Nanobody edits against primosomal replication protein N from Pelistega, trial by trial

The chemical problem at this site is that it is mixed. Primosomal replication protein N, a bacterial protein that helps restart stalled DNA replication, offers the binder a greasy strand patch containing a phenylalanine, a glycine, an isoleucine and a proline. Right beside it lies a polar stretch with a glutamate and several glutamines. A nanobody has to bury hydrophobic surface on the first part while satisfying charge and hydrogen bonds on the second. Everything below, structures and binding effects alike, is computed; nothing here has been measured.

Target sequence: MNQLNLRARVIEVKPLRFTPAGIPVQELLLEHCGESLEAGYTRKVEFTVLAVAIGEIAQQVQQVALGTEITIQGFLSSSRKNSSKLVLHIQSAQFARQVPSKVLV

Starting nanobody sequence: EVQLVESGGGQVETGGSLRLSCQASGSTSSIRLMAWFRQRPGKEREFVATIWILTGTLTYGSSVKGRFTISRDNAKSTVYLQMNSLKPEDTAVYYCYAFMPKSVSWGQGTQVTVSS

Folding the sequences together gives this model.
Amino acid sequence: MNQLNLRARVIEVKPLRFTPAGIPVQELLLEHCGESLEAGYTRKVEFTVLAVAIGEIAQQVQQVALGTEITIQGFLSSSRKNSSKLVLHIQSAQFARQVPSKVLV
Amino acid sequence: EVQLVESGGGQVETGGSLRLSCQASGSTSSIRLMAWFRQRPGKEREFVATIWILTGTLTYGSSVKGRFTISRDNAKSTVYLQMNSLKPEDTAVYYCYAFMPKSVSWGQGTQVTVSS
Repeated sequence: MNQLNLRARVIEVKPLRFTPAGIPVQELLLEHCGESLEAGYTRKVEFTVLAVAIGEIAQQVQQVALGTEITIQGFLSSSRKNSSKLVLHIQSAQFARQVPSKVLV
Repeated sequence: EVQLVESGGGQVETGGSLRLSCQASGSTSSIRLMAWFRQRPGKEREFVATIWILTGTLTYGSSVKGRFTISRDNAKSTVYLQMNSLKPEDTAVYYCYAFMPKSVSWGQGTQVTVSS
């Protein structure tokens, strides 16, 4: 099982690119700031992570505004073979606290 | 099951303009993105401009931004590329492209030649 649910803020939207097979790829840099319960105590958790949307899902995150809060369902994979650097692969996304129908649909 | 037919290529002098057209046919309701790619002599195929069908969002390659404009006629399943301020380095075969959930389609290509 490799499934992740993350609420984060978009801090960078990289230019749209295409794989050699012609598949659209949208990369984002995300910032998470939250709290988690660990060993009975609440701790602050902050990090940045590179996220990628490949194929049709790229449309949903294409040109999303910087600072937008987003809730992501996806999985983690390495950035390259034998790398400890991880990339979040977006499978679905919802825009938190944004109610304009154009953004969420 | 989507077929793409390009038209509008040809020769033009430096600084000139051309307008390419791409007519899509077949299962066109499945198309999510349409785009123009080009292949310059001795180079790999590169994207030029894209349009996402649902949102109308446009993207341009850095070498053509400000000079080229992609547009679409939704009623006719037709995509256009307006190419202004053409340069010799824009000489290439231009391909229409469609992305669907489980497939891609390429047109046959149309030659654009920009003379000095």

Residues are numbered sequentially along each chain, not by an antibody scheme. In the starting model, the binder's Phe37, Phe47, Thr50 and Leu33 all pack against the target's Phe18. CDR3 covers the neighbouring strand: Phe99 touches Ile23, Pro24, Gly55 and Glu56, and Tyr97 hydrogen-bonds to the backbone of Gly22. CDR1 and CDR2 handle the polar side, with Arg32 in a salt bridge with Glu56, Trp52 lying across Pro24, Ala58, Gln59 and Gln62, and Thr59 reaching Leu16 and Gln62.

Trial 1 is L33Y, in CDR1. It is predicted to bind far worse, so the parent sequence stays as it was. Leu33 packs on the target's Phe18; with Tyr33 the model no longer settles on a trustworthy placement, so no new contacts can be read. A likely reason is that the larger, more polar tyrosine is a poor substitute for leucine in a greasy spot.

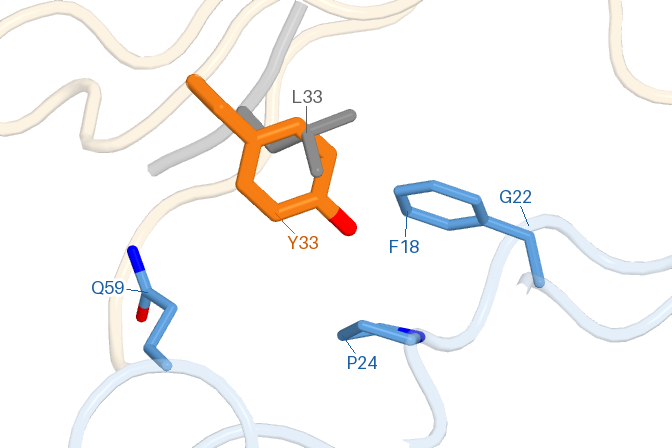
L33Y in close-up, with the old side chain gray, the new one orange and the target's Phe18, Gly22, Pro24 and Gln59 blue. Only one of the repeated predictions is pictured each time, with dashes for its possible hydrogen bonds; the text counts only contacts that most of the models share.

Trial 2 joins I53L in CDR2 + F99Y in CDR3. The pair is a poorer predicted binder, and the parent sequence is kept. Ile53 only grazes the target's Gln59, whereas Phe99 sits on Ile23, Pro24, Gly55 and Glu56. The model loses its reliable pose with both edits in place. Tyrosine's added hydroxyl may be unwelcome among those hydrophobic contacts, but this trial alone can't separate the two edits.

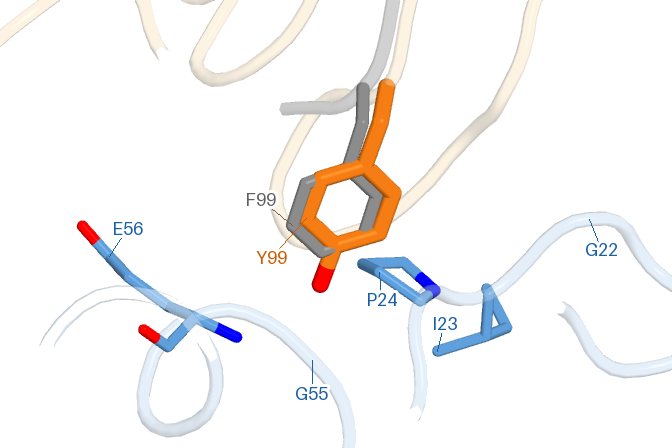
F99Y in close-up, with the target's Gly22, Ile23, Pro24, Gly55 and Glu56.

Trial 3 is F99L, which tests the same CDR3 position by itself. Predicted affinity is far lower, and the parent sequence doesn't change. Leucine is still hydrophobic, but it is smaller than phenylalanine and has no ring. The interface is no longer modelled with confidence, which suggests that greasiness alone isn't enough to cover Ile23, Pro24, Gly55 and Glu56.

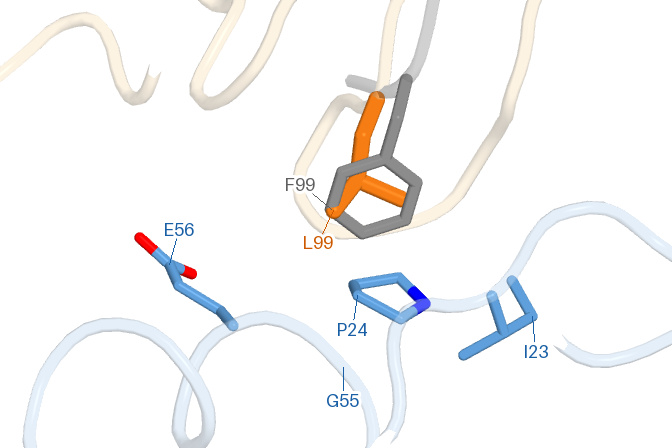
F99L in close-up, with the target's Ile23, Pro24, Gly55 and Glu56.

Trial 4 is T57I + L58I, two neighbours in CDR2. The predicted effect is positive, and both edits are carried into the parent sequence. Thr57 touches the target's Gln62; Ile57 touches both Gln62 and Gln63. At position 58, the leucine's backbone hydrogen bond to Gln63 is no longer seen, and Ile58 merely brushes that residue. The extra hydrophobic surface of Ile57 may be what helps, though the two edits were not tested apart.

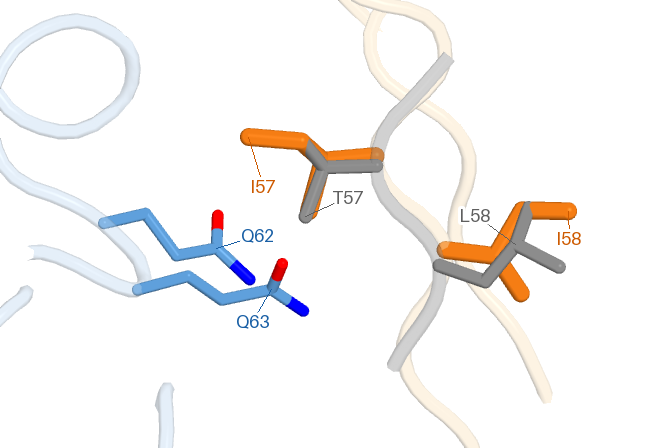
T57I + L58I in close-up, with the target's Gln62 and Gln63.

Trial 5 is T50N + F99S. This is a much poorer predicted binder, and the parent sequence stands. Thr50, in CDR2, packs on the target's Phe18, and Phe99 has its usual four neighbours. Neither replacement can be placed with confidence. Serine is small and polar, so it probably gives up most of phenylalanine's buried surface, but T50N could contribute to the loss as well.

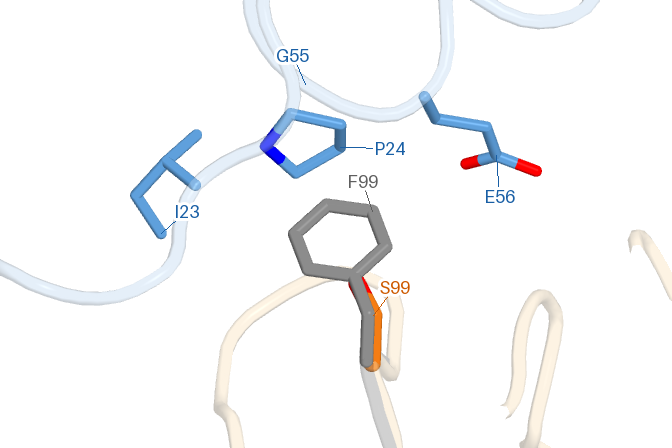
F99S in close-up, the variant laid onto the earlier design's pose, with the target's Ile23, Pro24, Gly55 and Glu56.

Trial 6 is R32Y + W52Y, spanning CDR1 and CDR2. It is predicted to be very harmful, and neither edit is kept. Arg32 forms a salt bridge with the target's Glu56, which an uncharged tyrosine can't do. Trp52 packs on Pro24, Ala58 and Gln59 and hydrogen-bonds to Gln62; tyrosine has a smaller ring system. With no dependable pose for the variant, the damage can't be divided between the two.

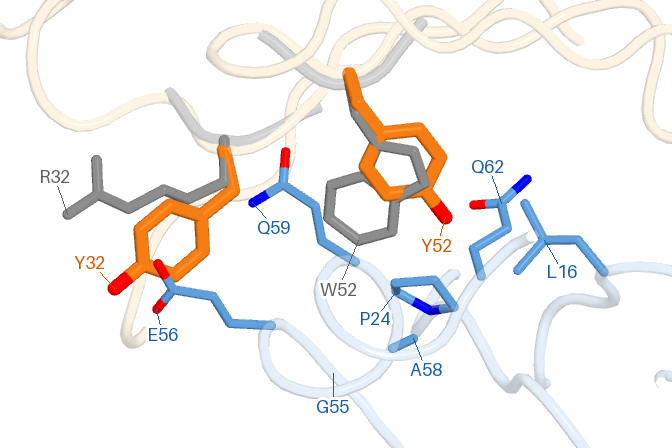
W52Y + R32Y in close-up, the variant laid onto the earlier design's pose, with the target's Leu16, Pro24, Gly55, Glu56, Ala58, Gln59 and Gln62.

Trial 7 is W52F + I57T, both in CDR2. Predicted affinity drops sharply, and the parent sequence keeps Trp52 and Ile57. Phenylalanine is aromatic but smaller than tryptophan, and it can't hydrogen-bond through its side chain as Trp52 does with the target's Gln62. I57T also puts back the threonine of the starting design. The model finds no firm placement, so the share of each edit stays open.

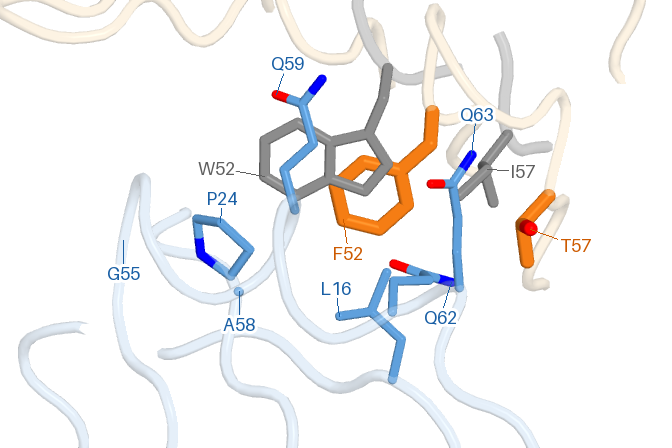
W52F + I57T in close-up, with the target's Leu16, Pro24, Gly55, Ala58, Gln59, Gln62 and Gln63.

Trial 8 is P101G, in CDR3. It is a far better predicted binder, and Gly101 joins the parent sequence. The residue itself hardly meets the target, with only a marginal approach to Glu56 before and after. The changes show up elsewhere: Leu33 now also packs on Pro24, Tyr97 on Phe18, and the backbone of Thr55 hydrogen-bonds to Gln59, while Ile57 loses Gln62. Glycine is more flexible than proline, which may let the loop and its surroundings settle more closely.

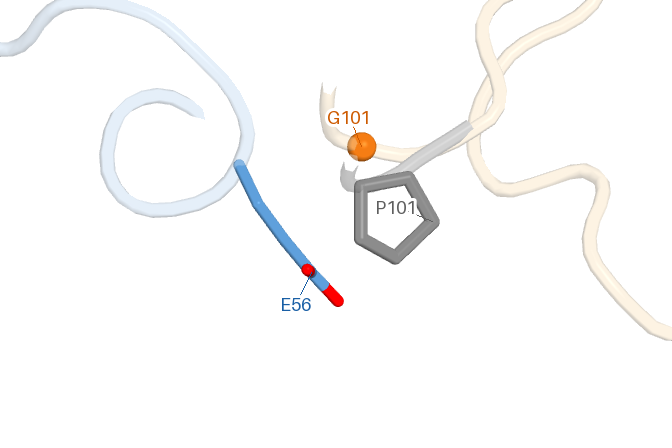
P101G in close-up, with the target's Glu56.

Trial 9 is L33F + L54A. Together they are predicted to bind far worse, and the parent sequence is unchanged. Phe33 still packs on the target's Phe18 and Pro24, and residue 54 stays at the margin of Gln59. The visible losses lie nearby: Trp52 lets go of Glu56 and Ala58, and Thr55 loses its backbone hydrogen bond to Gln59. A bulky ring at 33 may push the neighbouring contacts out of place, but L54A can't be cleared.

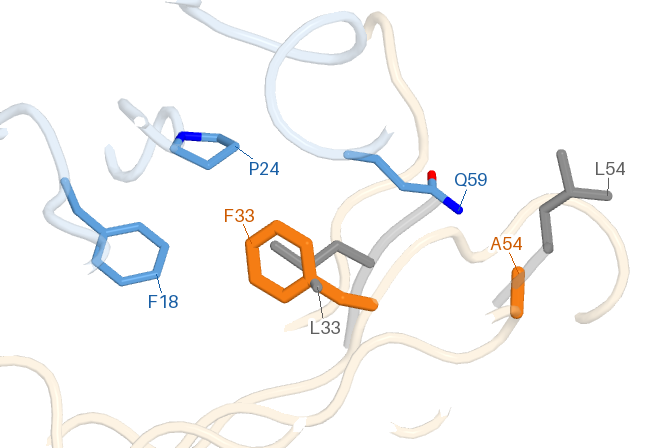
L33F + L54A in close-up, with the target's Phe18, Pro24 and Gln59.

Trial 10 is W52D, a single edit in CDR2. It is predicted to be severely harmful, so Trp52 remains. The tryptophan's packing on the target's Pro24, Glu56, Ala58 and Gln59 goes, as does its hydrogen bond to Gln62. Asp52 offers one hydrogen bond to Gln59 instead, and Thr55 loses all its contacts with that glutamine. Arg32 gains some packing on Gln59, evidently too little to compensate. A small, charged side chain simply can't supply the same hydrophobic surface.

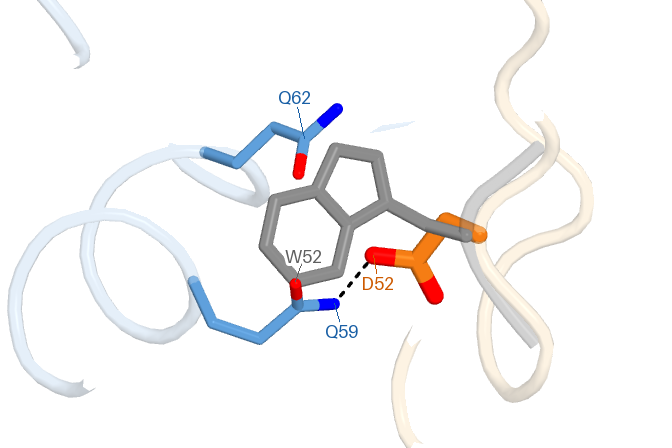
W52D in close-up, the old binder laid onto the new pose, with the target's Gln59 and Gln62.

Trial 11 is T50F + V104M. The predicted effect is strongly negative, and the parent sequence holds. Thr50 packs on the target's Phe18 and Val104, in CDR3, packs on Gly22. Both replacements are larger, which may be too much for a closely packed area, but the pose is unreliable and the two edits can't be told apart.

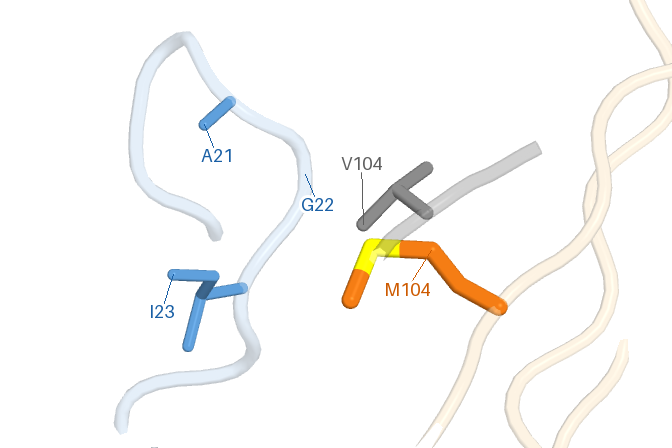
V104M in close-up, with the target's Ala21, Gly22 and Ile23.

Trial 12 is R32K + L33M, adjacent residues in CDR1. The pair is predicted to bind better, and both become part of the parent sequence. Lys32 keeps the packing and the salt bridge with the target's Glu56, as expected when positive charge is preserved. Met33 keeps Phe18 and Pro24, as a flexible hydrophobic side chain can. The listed contacts are the same before and after, so they don't explain the gain or say which edit brings it.

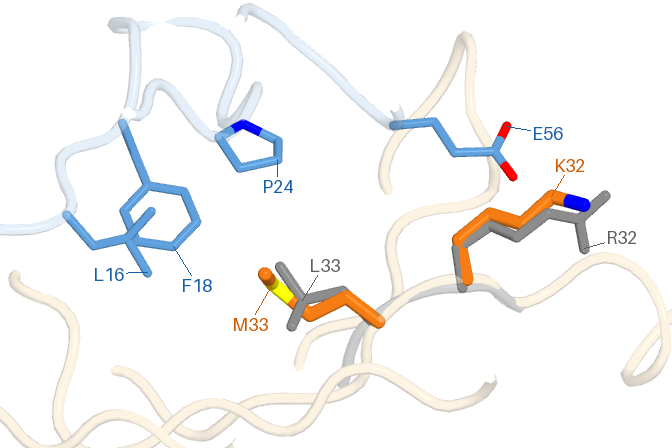
L33M + R32K in close-up, with the target's Leu16, Phe18, Pro24 and Glu56.

Trial 13 is L54T, in CDR2. It is predicted to be harmless, about level with the parent sequence, which is left alone. Leu54 makes a backbone hydrogen bond to the target's Gln59; in the variant that bond is gone and Thr54 is only just within reach. The prediction seems to put little weight on this contact.

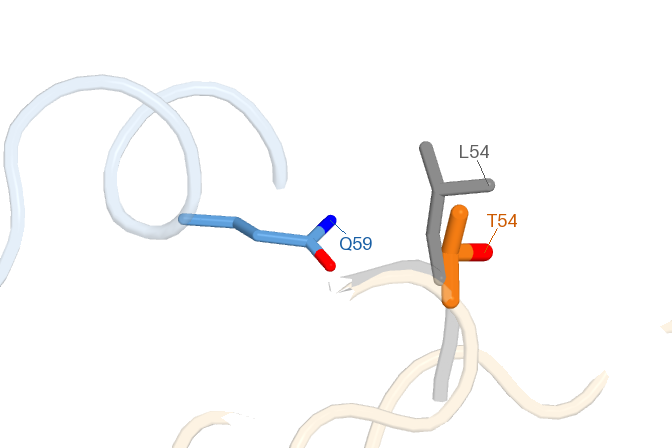
L54T in close-up, with the target's Gln59.

Trial 14 is Y97W, in CDR3. Predicted affinity is far lower, and Tyr97 stays. On paper the tryptophan does well: it keeps Phe18, Gly22 and the hydrogen bond to the backbone of Gly22, and adds Pro24. The one listed loss is Val104's packing on Gly22. Tryptophan's extra bulk may crowd this spot, but the contacts don't account for so large a drop.

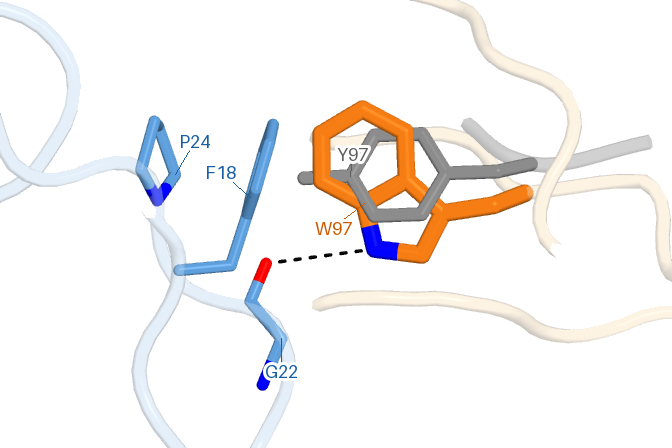
Y97W in close-up, with the target's Phe18, Gly22 and Pro24.

Trial 15 is V104Y, nearby in CDR3. This is a poorer predicted binder, and it isn't adopted. Val104 packs on the target's Gly22, while Tyr104 packs on Ala21 instead. Phe37 picks up Gly22 and Tyr97 gains a hydrogen bond to the backbone of Ala21, but the backbone bond from Ile58 to Gln63 disappears. The larger side chain may shift the fit around it.

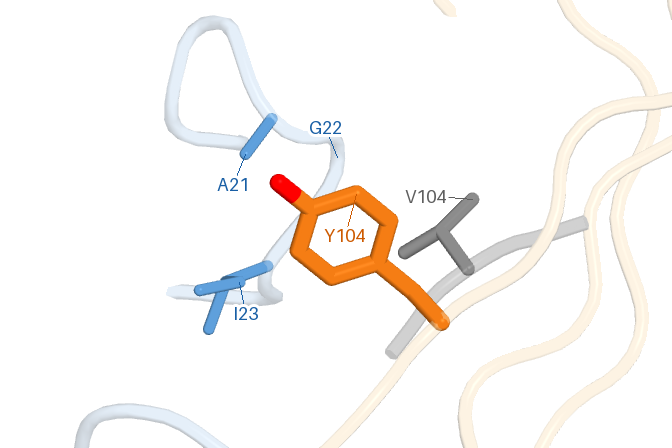
V104Y in close-up, with the target's Ala21, Gly22 and Ile23.

Trial 16 is T59I + Y97K. The two are predicted to be very harmful together, and the parent sequence carries on without them. Ile59 still packs on the target's Leu16 and now on Gln62, but gives up threonine's hydrogen bond to Gln62. Lys97 holds the bond to the backbone of Gly22 yet loses the packing on Phe18 and Gly22. Thr55's backbone bond to Gln59 goes too. Lysine lacks the aromatic surface of tyrosine, a plausible part of the loss.

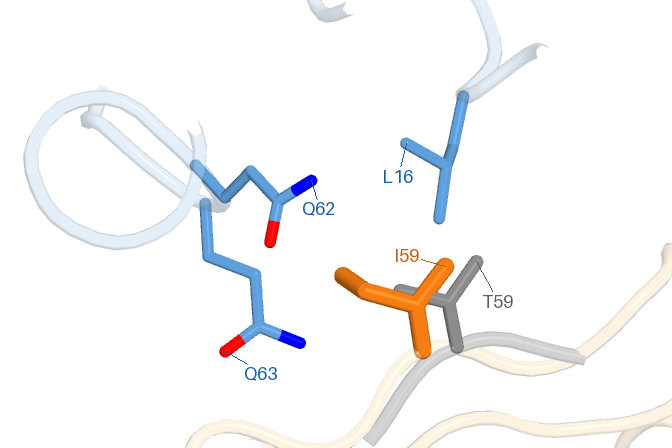
T59I in close-up, with the target's Leu16, Gln62 and Gln63.

Trial 17 is V104R. It is predicted to bind worse, so Val104 stays. Arg104 actually makes more contacts, packing on the target's Ala21, Gly22 and Ile23 and hydrogen-bonding to the backbone of Ala21. Placing a long, charged side chain against a mostly nonpolar patch may cost more than those contacts return.

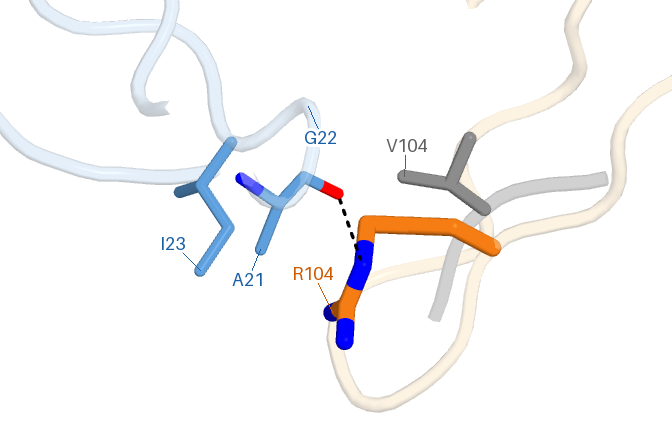
V104R in close-up, with the target's Ala21, Gly22 and Ile23.

Trial 18 is L54Q + F99I. Predicted affinity falls steeply, and the parent sequence is retained. Ile99 touches only Pro24, where Phe99 also covers Ile23, Gly55 and Glu56. Met33 loses Pro24, Trp52 loses Ala58, and the backbone bonds from residues 54 and 55 to Gln59 vanish. Isoleucine's smaller, ringless side chain probably leaves much of the patch uncovered, though L54Q may add to the harm.

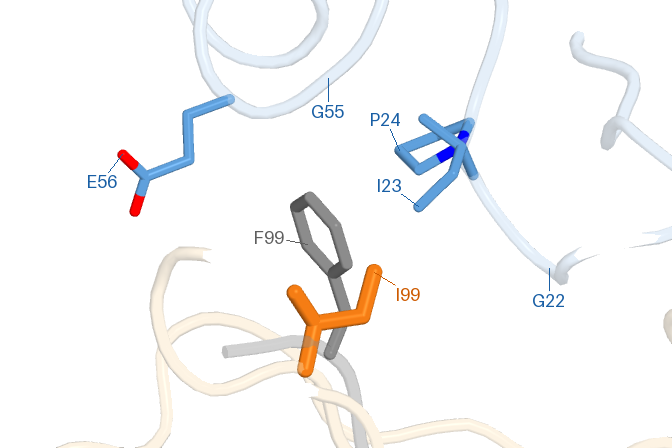
F99I in close-up, with the target's Gly22, Ile23, Pro24, Gly55 and Glu56.

Trial 19 is I53L, now on its own. It is predicted to be neutral, and the parent sequence keeps Ile53. Both side chains only skim the target's Gln59, and they are similar in size and greasiness. This hints that F99Y was the costly half of trial 2, although the parent sequence was different then.

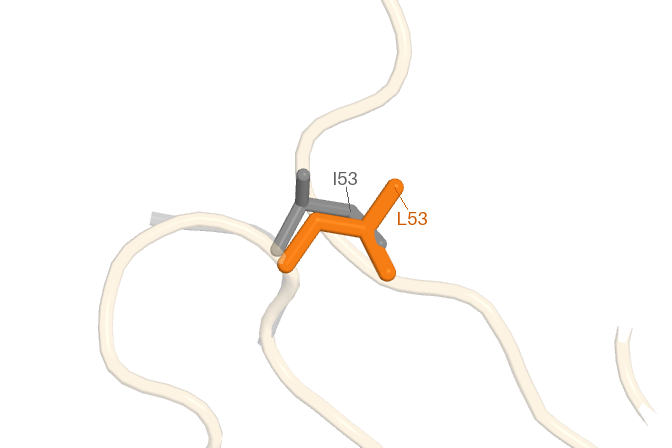
I53L in close-up; no target residue is close enough to be drawn.

The best design is therefore the parent sequence left by trial 12. It carries R32K, L33M, T57I, L58I and P101G, and is predicted to bind far better than the start.

Final nanobody sequence: EVQLVESGGGQVETGGSLRLSCQASGSTSSIKMMAWFRQRPGKEREFVATIWILTGIITYGSSVKGRFTISRDNAKSTVYLQMNSLKPEDTAVYYCYAFMGKSVSWGQGTQVTVSS

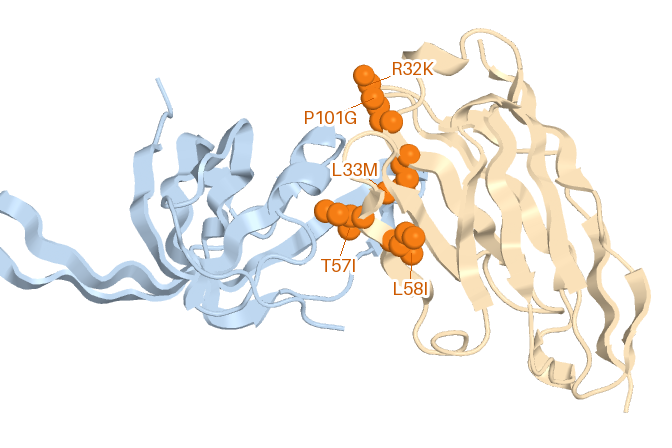
The whole final complex, target pale blue and binder pale orange, with the side chains that differ from the start as orange spheres.

What does this target want from a binder? The predictions favor a large aromatic at two positions above all. Position 99 wants phenylalanine over Ile23, Pro24, Gly55 and Glu56: leucine alone fails badly, and tyrosine, serine and isoleucine all do poorly in pairs. Position 52 wants tryptophan across Pro24, Glu56, Ala58 and Gln59; aspartate alone is very harmful, and the pairs containing tyrosine or phenylalanine fare no better. Tyrosine suits position 97, where tryptophan is too costly and lysine, tested alongside T59I, also loses. Near Phe18, position 33 favors a flexible, unbranched hydrophobic such as methionine over an aromatic ring, and position 104 favors small valine over tyrosine or arginine. Facing Glu56, position 32 should probably keep a positive charge. Isoleucines at 57 and 58 look useful as a pair beside Gln62 and Gln63, and glycine at 101 is strongly favored even though it hardly touches the target. Positions 53 and 54 tolerate at least I53L and L54T. The things to avoid are shrinking the key aromatics, putting charge on the greasy patch, and judging an edit by its number of contacts, since Y97W and V104R both add some and are still predicted to bind worse.